Side-chain swaps in a minibinder for a fly lectin domain

The target is the ricin B-type lectin domain of putative polypeptide N-acetylgalactosaminyltransferase 10 from Drosophila melanogaster: FSGVIESVAFPGFCVDSLNCRHTKPVVLARCTGHNSMPGEHQNWSLTQDHEIQLTNSKDDCLEAQGLRSKSVWLFRCHKNGGNQYWYYNHRHRWIQQGQIWVWCLEAQLASGHKVGKVLANKICDKNQLEQQWKVG

The starting design is an 86-residue minibinder: MHDELRKAIKEFLKKFVEPYKDKVPGAKEFISKMAELLEGDSDESIEEAAEAATEFIDDLAERAKTDPELKKILNILVEAFRKIEE

A model of the two together, with the target as the first chain:
């Protein structure tokens, strides 16, 4: 896919790279952009190599920090899969981390807040709406 | 809570990992560890099993970068697990 990653649980909130800064967790922020063009910080591409990159910066990959960490951040693409390997499951609308598809990306947003969290390393659960994403 | 994942991991071990246990470094230890973790009924035990499975596949993927036979086995195991999870 290429475009926004919008939360199903929190409509109008998208994964945002915070000015393309490396080693800072990506956040859930209000979706930006018009004319079918997402804002530069919210425009992602899932590649054939299973990387989620910023569409306008192909060396900036979405990266899970580790199996026991919940942090997901932007980092230089190392081309080694692992913590930069992603799959979009169209049936469940999951963004899954790693090759065996047991871990899901999850949105969290406290009531009334303008910025939320995006977490990885959550076991995929069909009953968790926060794990569902609209892409493209 | 994670009964579908528990069943998937058990099938993966029995049908796909066991046949390659002598060809994949660490597979025998992985099988033994998973048998212990899957005897438990808690959500914590299945989460540990999922972590162990992820670590096993990640380690195999690293080794497969320089070993074509392990790359073939990796592709078989990954595809098998994905199909069981469906």
């Amino acid at each position: 896919f290429s475009g926004v990653i919008e939360s199903v649980a929190f409509p109008g909130f998208c994964v945002d790279s915070l000015n393309c800064r490396h080693t800072k967790p990506v956040v859930l922020a209000r979706c930006t952009g018009h004319n079918s063009m997402p804002g530069e910080h919210q425009n992602w591409s899932l590649t054939q190599d299973h990387e989620i990159q910023l569409t306008n910066s192909k060396d900036d990959c979405l990266e899970a920090q580790g199996l026991r960490s919940k942090s997901v951040w932007l980092f230089r693409c190392h081309k080694n899969g692992g913590n930069q390997y992603w799959y979009y499951n169209h049936r469940h609308r999951w963004i899954q981390q790693g090759q065996i598809w047991v871990w899901c990306l999850e949105a969290q947003l406290a009531s009334g807040h303008k910025v939320g969290k995006v977490l990885a390393n959550k076991i995929c659960d069909k009953n968790q709406l926060e794990q569902q994403w609209k892409v493209g | 809570m994670h009964d579908e994942l528990r069943k998937a991991i058990k099938e993966f071990l029995k049908k796909f990992v066991e046949p390659y246990k002598d060809k994949v470094p660490g597979a025998k230890e992985f099988i033994s560890k998973m048998a212990e973790l899957l005897e438990g009924d808690s959500d914590e035990s299945i989460e540990e099993a999922a972590e162990a499975a992820t670590e096993f596949i990640d380690d195999l993927a690293e080794r497969a970068k320089t070993d074509p036979e392990l790359k073939k086995i990796l592709n078989i195991l990954v595809e098998a697990f994905r199909k069981i999870e469906e």

The site is made mostly of target loops, which present hydrophobic side chains (Leu67, Ile100, Trp101, Val102, Trp103 and Ile123) alongside the polar Gln99 and positively charged Arg68. The binder meets them mainly with helices 3 and 4.

All structures and binding outcomes here are computed, with no experimental measurements behind them. Each trial makes one or more swaps in the parent, meaning the best design so far, and is judged against it.

1. Is the R82F variant a stronger or a weaker binder than the parent? A weaker one, by prediction. The binder's Arg82, on helix 4, hydrogen-bonds to the target's Tyr85 and Gln99 backbone while resting against Trp101. A phenyl ring cannot supply those bonds, which may be why the variant has no reliable modelled placement.

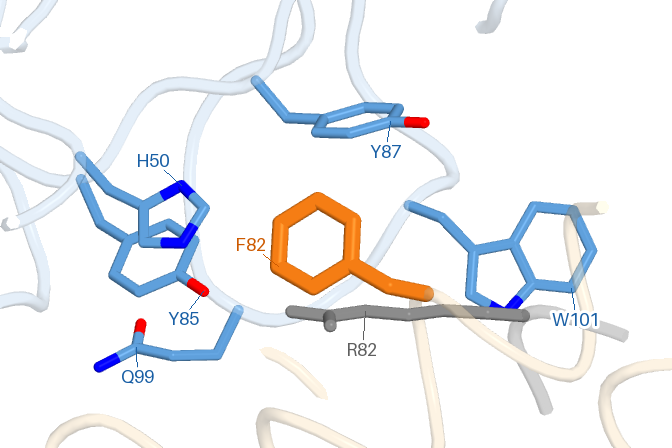
R82F near target Tyr85, Gln99 and Trp101, with the old side chain gray, the new one orange and target residues blue. In every panel, a dashed line is a polar contact in that particular model; only those that persist from model to model count as bonds in the text.

2. How does I57E stack up against the parent? Far behind it in predicted binding. The binder's Ile57, on helix 3, lies against target Ile100, and with glutamate no convincing complex emerges. Pressing a charge onto that hydrocarbon surface is probably costly.

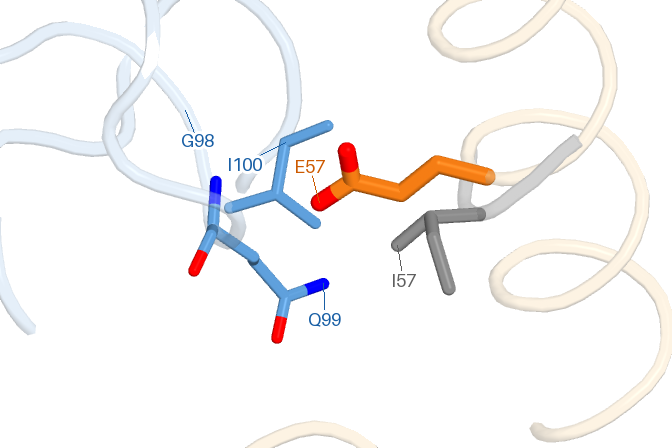
I57E laid onto the parent's pose, beside target Gly98, Gln99 and Ile100.

3. Does F81M make this a better or a worse binder? A far better one, the prediction says. On binder helix 4, Phe81 contacts target Ile100 and Val102. Met81 keeps Ile100 and exchanges Val102 for Trp101, to which its backbone also hydrogen-bonds. A flexible chain may fit this loop more easily than a rigid ring. Binder helix 1 also gains contacts with target Trp101 and Lys126, although binder Arg82 loses its bond to target Gln99. This variant becomes the parent.

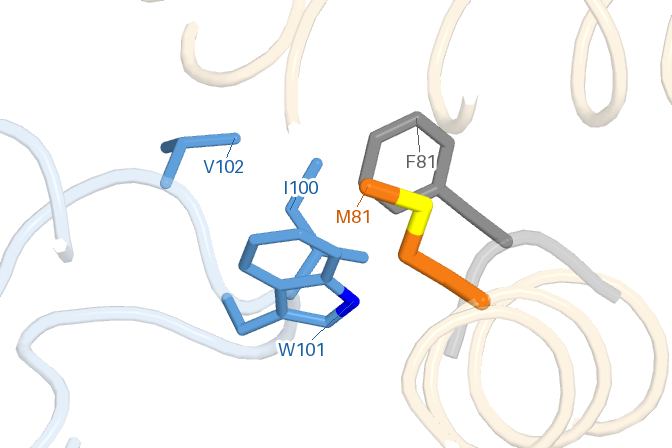
F81M beside target Ile100, Trp101 and Val102.

4. Is E85F worth making? Probably, yes: a gain in binding is predicted. The binder's Glu85, at the end of helix 4, hydrogen-bonds to target His92 and touches Trp101. Phe85 lies against both Trp101 and Val102, with a backbone hydrogen bond to target Gln96, suggesting that this patch prefers a nonpolar partner. Binder Arg82 recovers its bond to target Gln99, while helix 1 gives up some contacts. The swap is kept.

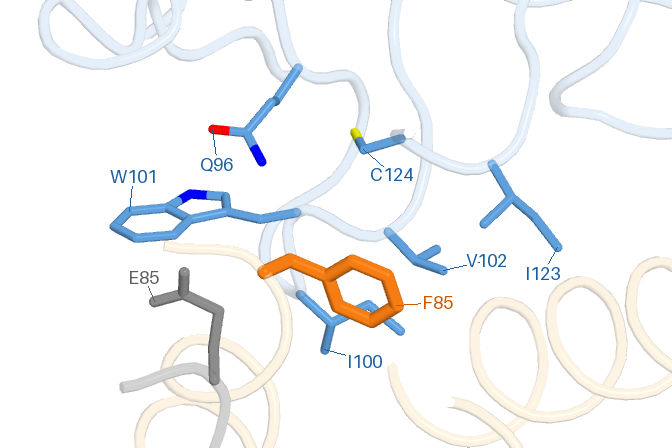
E85F with the old binder laid onto the new pose, among target Gln96, Trp101, Val102 and Ile123.

5. Does E51F+A53I+K65H hold the target more tightly? In the prediction, yes. All three swaps are on binder helix 3. Where Glu51 meets only target Trp103, Phe51 spreads across Leu67, Arg68 and Trp103, good company for an aromatic ring. Binder residue 53 still just grazes target Ile100, and His65 drops the hydrogen bond that Lys65 makes to target Asn80. The contacts change most at 51, but no swap is tested alone, so they share the credit. All pass into the parent.

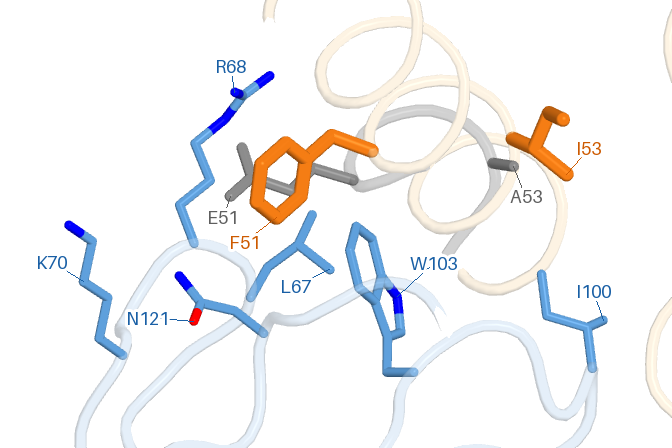
E51F+A53I with target Leu67, Arg68, Ile100 and Trp103.

6. Is L5V likely to hurt the interaction? No, binding is expected to stay about the same. The binder's Leu5, on helix 1, only brushes target Ile123, so little seems lost when the shorter valine makes no lasting contact. With no gain, the parent stays.

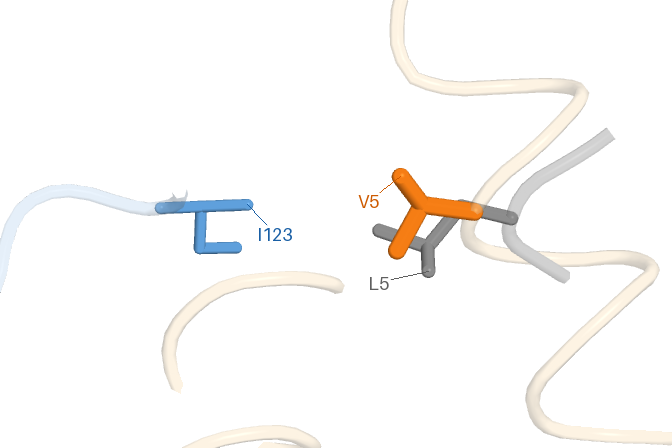
L5V beside target Ile123.

7. Which better describes L5F+F85W+E86R, stronger or weaker? Weaker, as modelled. Binder Phe5 gains packing on target Val102 and Ile123. However, the parent's Phe85 by now touches target Trp101, Val102, Ile123 and Cys124, and Trp85 keeps only Cys124, plus a hydrogen bond to the Trp101 backbone. At the binder's tip, Glu86 leans on target Trp101 and bonds through its backbone to His92, whereas Arg86 hardly reaches either. Tryptophan may be too bulky here, though the swaps cannot be judged separately.

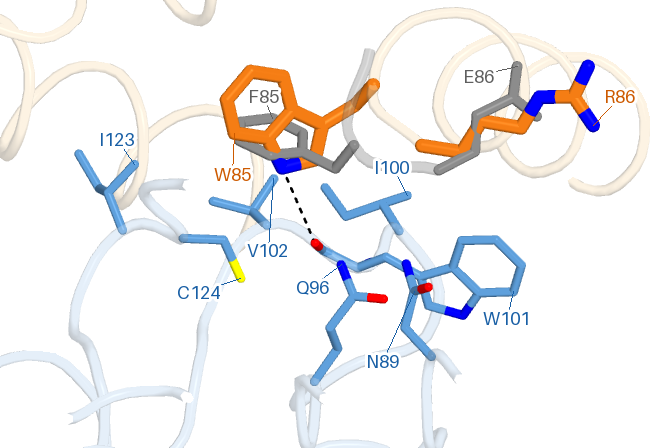
F85W+E86R near target Gln96, Trp101, Val102, Ile123 and Cys124.

8. Where does E48Y+M81I+F85N stand against the parent? Far behind on computed binding. In the parent, Glu48 forms a salt bridge with target Arg68, Met81 sits on target Ile100, and Phe85 covers the hydrophobic patch. Removing the charge, branching the side chain at 81 and making 85 polar could each do harm. The variant's placement is too uncertain to say which contacts survive.

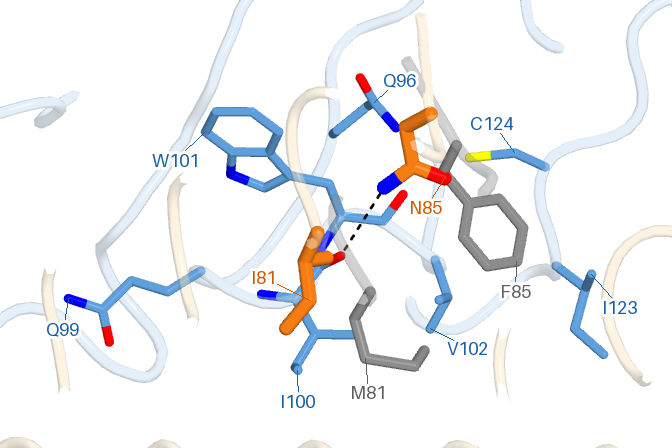
M81I+F85N among target Ile100, Trp101, Val102 and Ile123.

9. Does A61M give a better or a worse binder? Neither; predicted binding stays comparable. On binder helix 3, Ala61 scarcely reaches target Gln99, while methionine settles against it. Binder Ile57 and Val78 lose their own contacts with that glutamine, so the swap seems to trade one source of packing for another. It is not kept.

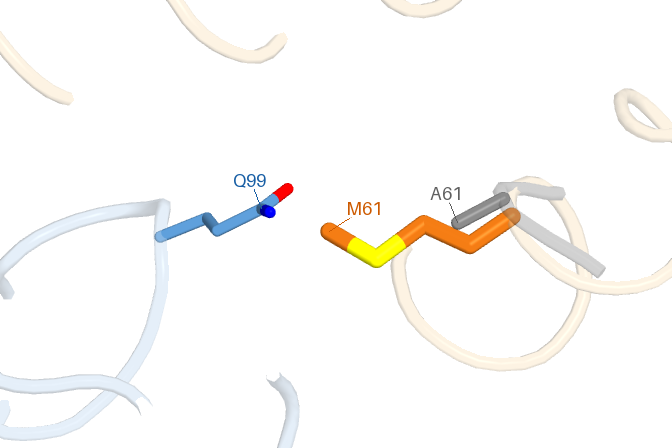
A61M beside target Gln99.

10. Is I57V worth it? Not for binding, where no real change is expected. The binder's Ile57 now touches target Gln99 and Ile100, and valine retains only Ile100. Read alongside I57E, this suggests that a nonpolar partner for Ile100 matters more than its exact length.

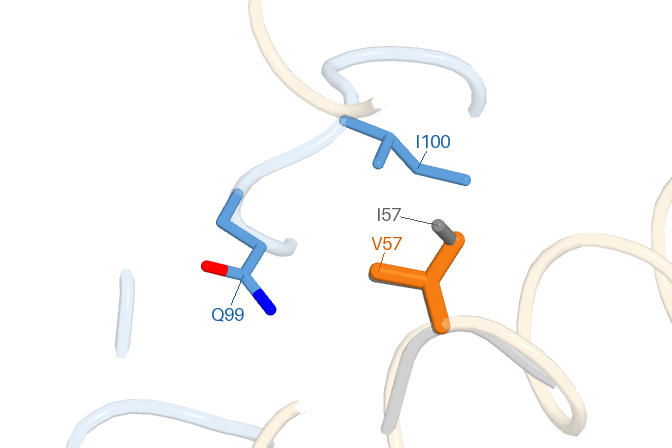
I57V beside target Gln99 and Ile100.

11. Does F51E+E55D+R82K tighten the binder's grip? Seemingly not; the modelled grip loosens. Binder Glu51 gains a salt bridge to target Arg68 but leaves Leu67. Shortening binder Glu55 to aspartate removes its own Leu67 contact and Arg68 salt bridge, and binder Glu48 loses its bridge too. Binder Lys82 still lies against target Ile100 and Trp101 but lacks arginine's hydrogen bonds. The blame cannot be divided, but preserving a charge clearly need not preserve its contacts.

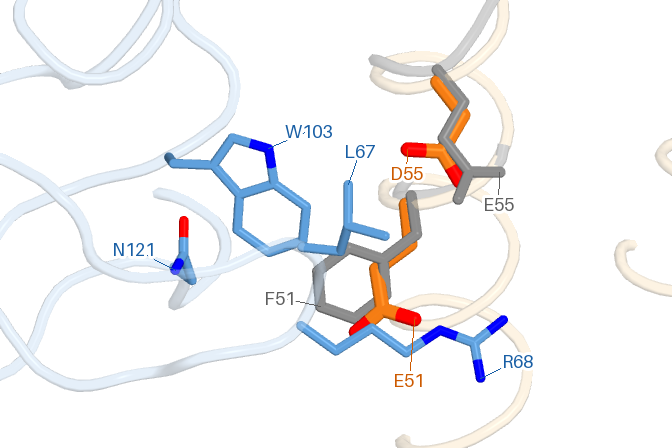
F51E+E55D with target Leu67, Arg68 and Trp103.

12. Would F85M harm the interaction? Probably not; the prediction is roughly unchanged. Binder Met85 keeps the backbone bond to target Gln96 and the packing on Trp101 and Val102, while giving up Ile123 and Cys124. A long nonpolar chain apparently serves about as well as the ring. The parent retains phenylalanine.

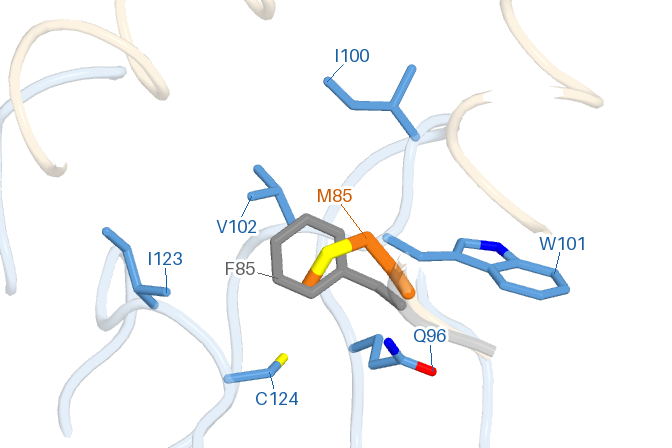
F85M among target Gln96, Trp101, Val102, Ile123 and Cys124.

13. Is the I46L variant stronger or weaker than the parent? Neither; it is predicted to bind equivalently. At this spot on binder helix 3, both isomers rest against target Ile123, so the position of the branch seems unimportant.

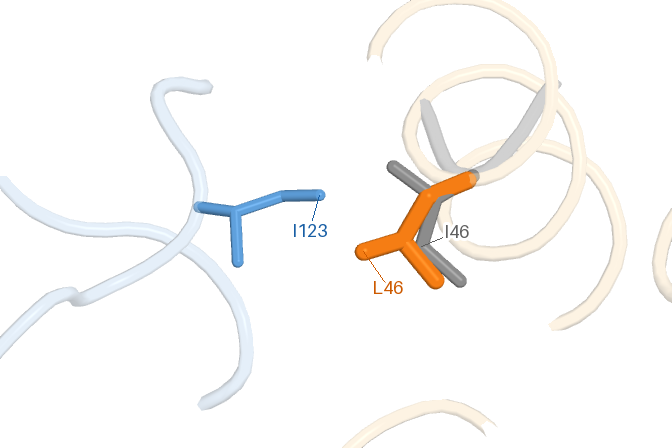
I46L beside target Ile123.

14. How does F85K compare with the parent? It falls far behind in predicted binding. Binder Lys85 finds no stable contact to replace phenylalanine's hold on the patch around target Trp101 and Val102, plausibly because its charge favors water. The binder also shifts: helix 1 gains contacts, while its Ile57 and Arg82 come away from target Ile100.

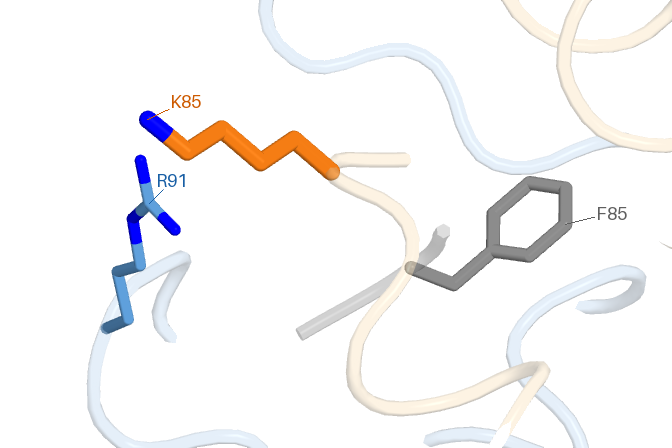
F85K with the old binder laid onto the new pose, near target Arg91.

15. Does L74A leave the binder better or worse? Neither; the computed binding is comparable. Leu74, on binder helix 4, only skims target Gln99, and alanine makes no persistent contact. That glutamine gains a hydrogen bond from binder Asp58 and loses touch with Ile57, another apparently even trade. The parent is unchanged.

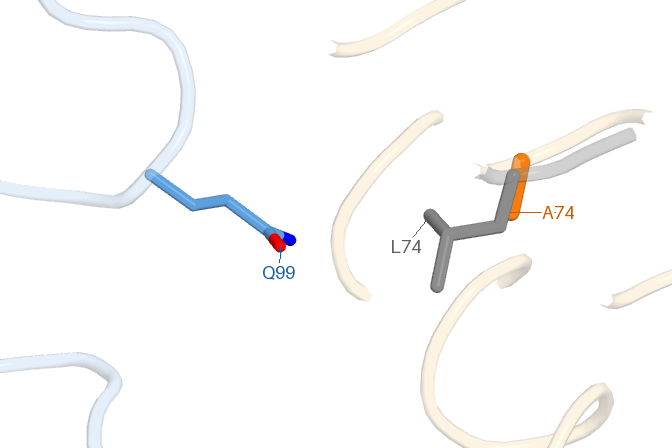
L74A beside target Gln99.

16. Is E48D+F51L+F85V worth adopting? Probably not; binding is predicted to fall. Binder Asp48 preserves the salt bridge to target Arg68. Binder Leu51 keeps target Leu67 and Trp103 but misses Arg68, and Val85 keeps target Trp101 and Val102 but loses Ile123, Cys124 and the bond to Gln96. Together the smaller side chains may cover too little surface, despite new contacts elsewhere on helix 3.

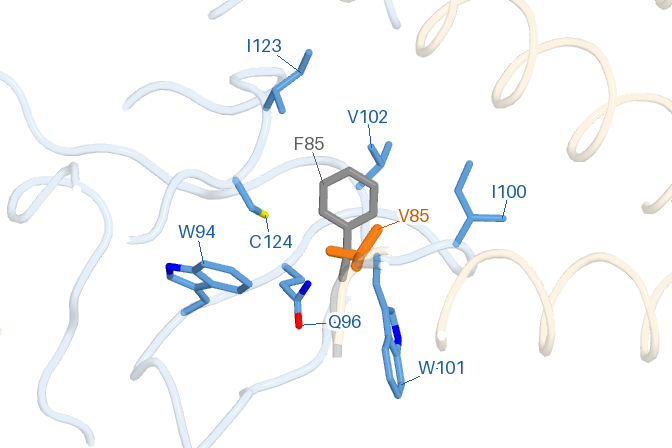
F85V among target Gln96, Trp101, Val102, Ile123 and Cys124.

17. Does the F85Y variant hold on more tightly? Seemingly not; its predicted hold weakens. Binder Tyr85 retains all of phenylalanine's contacts and adds target Trp94, so the contacts do not explain the result. One possibility is that the hydroxyl loses access to water without gaining a hydrogen-bond partner.

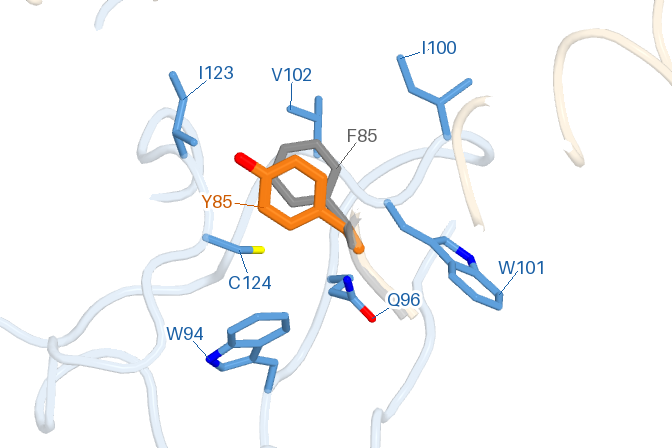
F85Y among target Trp94, Trp101, Val102, Ile123 and Cys124.

18. Is E47S likely to hurt the interaction? Yes, and the predicted loss is large. The binder's Glu47, on helix 3, makes only glancing contact with target Trp103, Asn121 and Ile123, yet the serine variant cannot be placed with confidence. Such light contacts do not account for that. Serine's lower helix propensity or the missing charge might contribute.

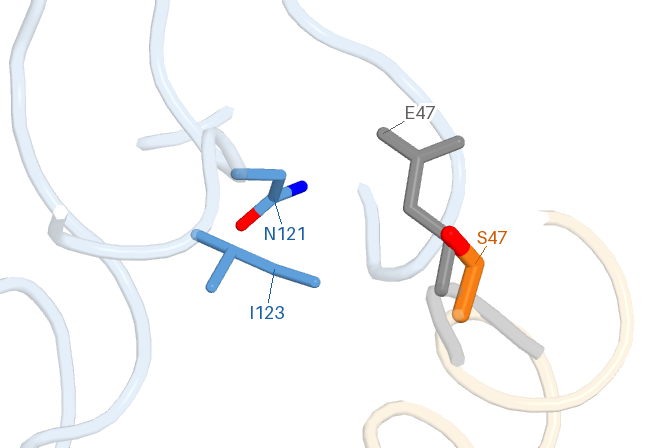
E47S beside target Asn121 and Ile123.

19. Is F51Y+A53I's counterpart F51Y+I53T+M81W a stronger or a weaker binder than the parent? Far weaker, by prediction. Binder Tyr51 keeps phenylalanine's partners, and Thr53 meets target Ile100 more fully than isoleucine does. Binder Trp81 stays on Ile100, adding a hydrogen bond to its backbone and contact with target Val102. Meanwhile the binder's Ala50, Ile57 and Arg82 each lose some packing. A bulky ring at 81 may push its neighbors out of place, which would fit trial 3, but the other swaps could also be responsible.

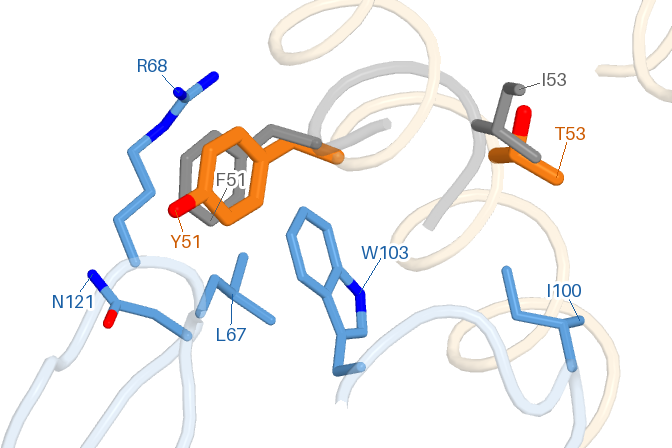
F51Y+I53T with target Leu67, Arg68, Ile100 and Trp103.

The best design overall comes from trial 5, carries E51F+A53I+K65H+F81M+E85F, and is predicted to bind far better than the start: MHDELRKAIKEFLKKFVEPYKDKVPGAKEFISKMAELLEGDSDESIEEAAFAITEFIDDLAERAHTDPELKKILNILVEAMRKIFE

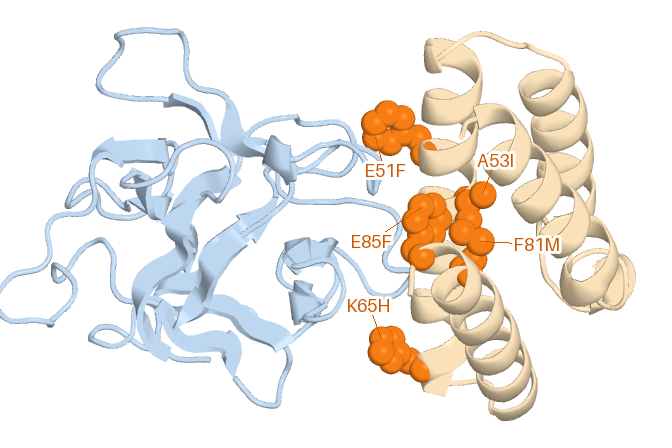
The final complex, with the target pale blue, the binder pale orange and side chains that differ from the start as orange spheres.

So what does this target want? The predictions favor well-fitted nonpolar side chains on helices 3 and 4, supported by polar contacts. On binder helix 4, that means methionine at 81 against target Ile100, and phenylalanine or methionine at 85 against target Trp101 and Val102. Arginine suits 82, where it both packs and hydrogen-bonds to the target's Tyr85 and Gln99 backbone.

On helix 3, they favor isoleucine or valine at 57 for target Ile100, and accept isoleucine or leucine at 46 for target Ile123. Phenylalanine at 51 spans target Leu67, Arg68 and Trp103, though its support comes only from combined swaps. Around it, binder Glu48 and Glu55 pair with target Arg68, and binder Thr54 hydrogen-bonds to target Trp103. The binder's Glu47 is worth keeping despite its faint contacts.

The predictions argue against glutamate at 57, a charge or a tyrosine at 85, phenylalanine at 82, serine at 47 and probably any bulky ring at 81. Added contact alone is a poor guide: the favored side chains match the surface they cover and leave their neighbors room to do the same.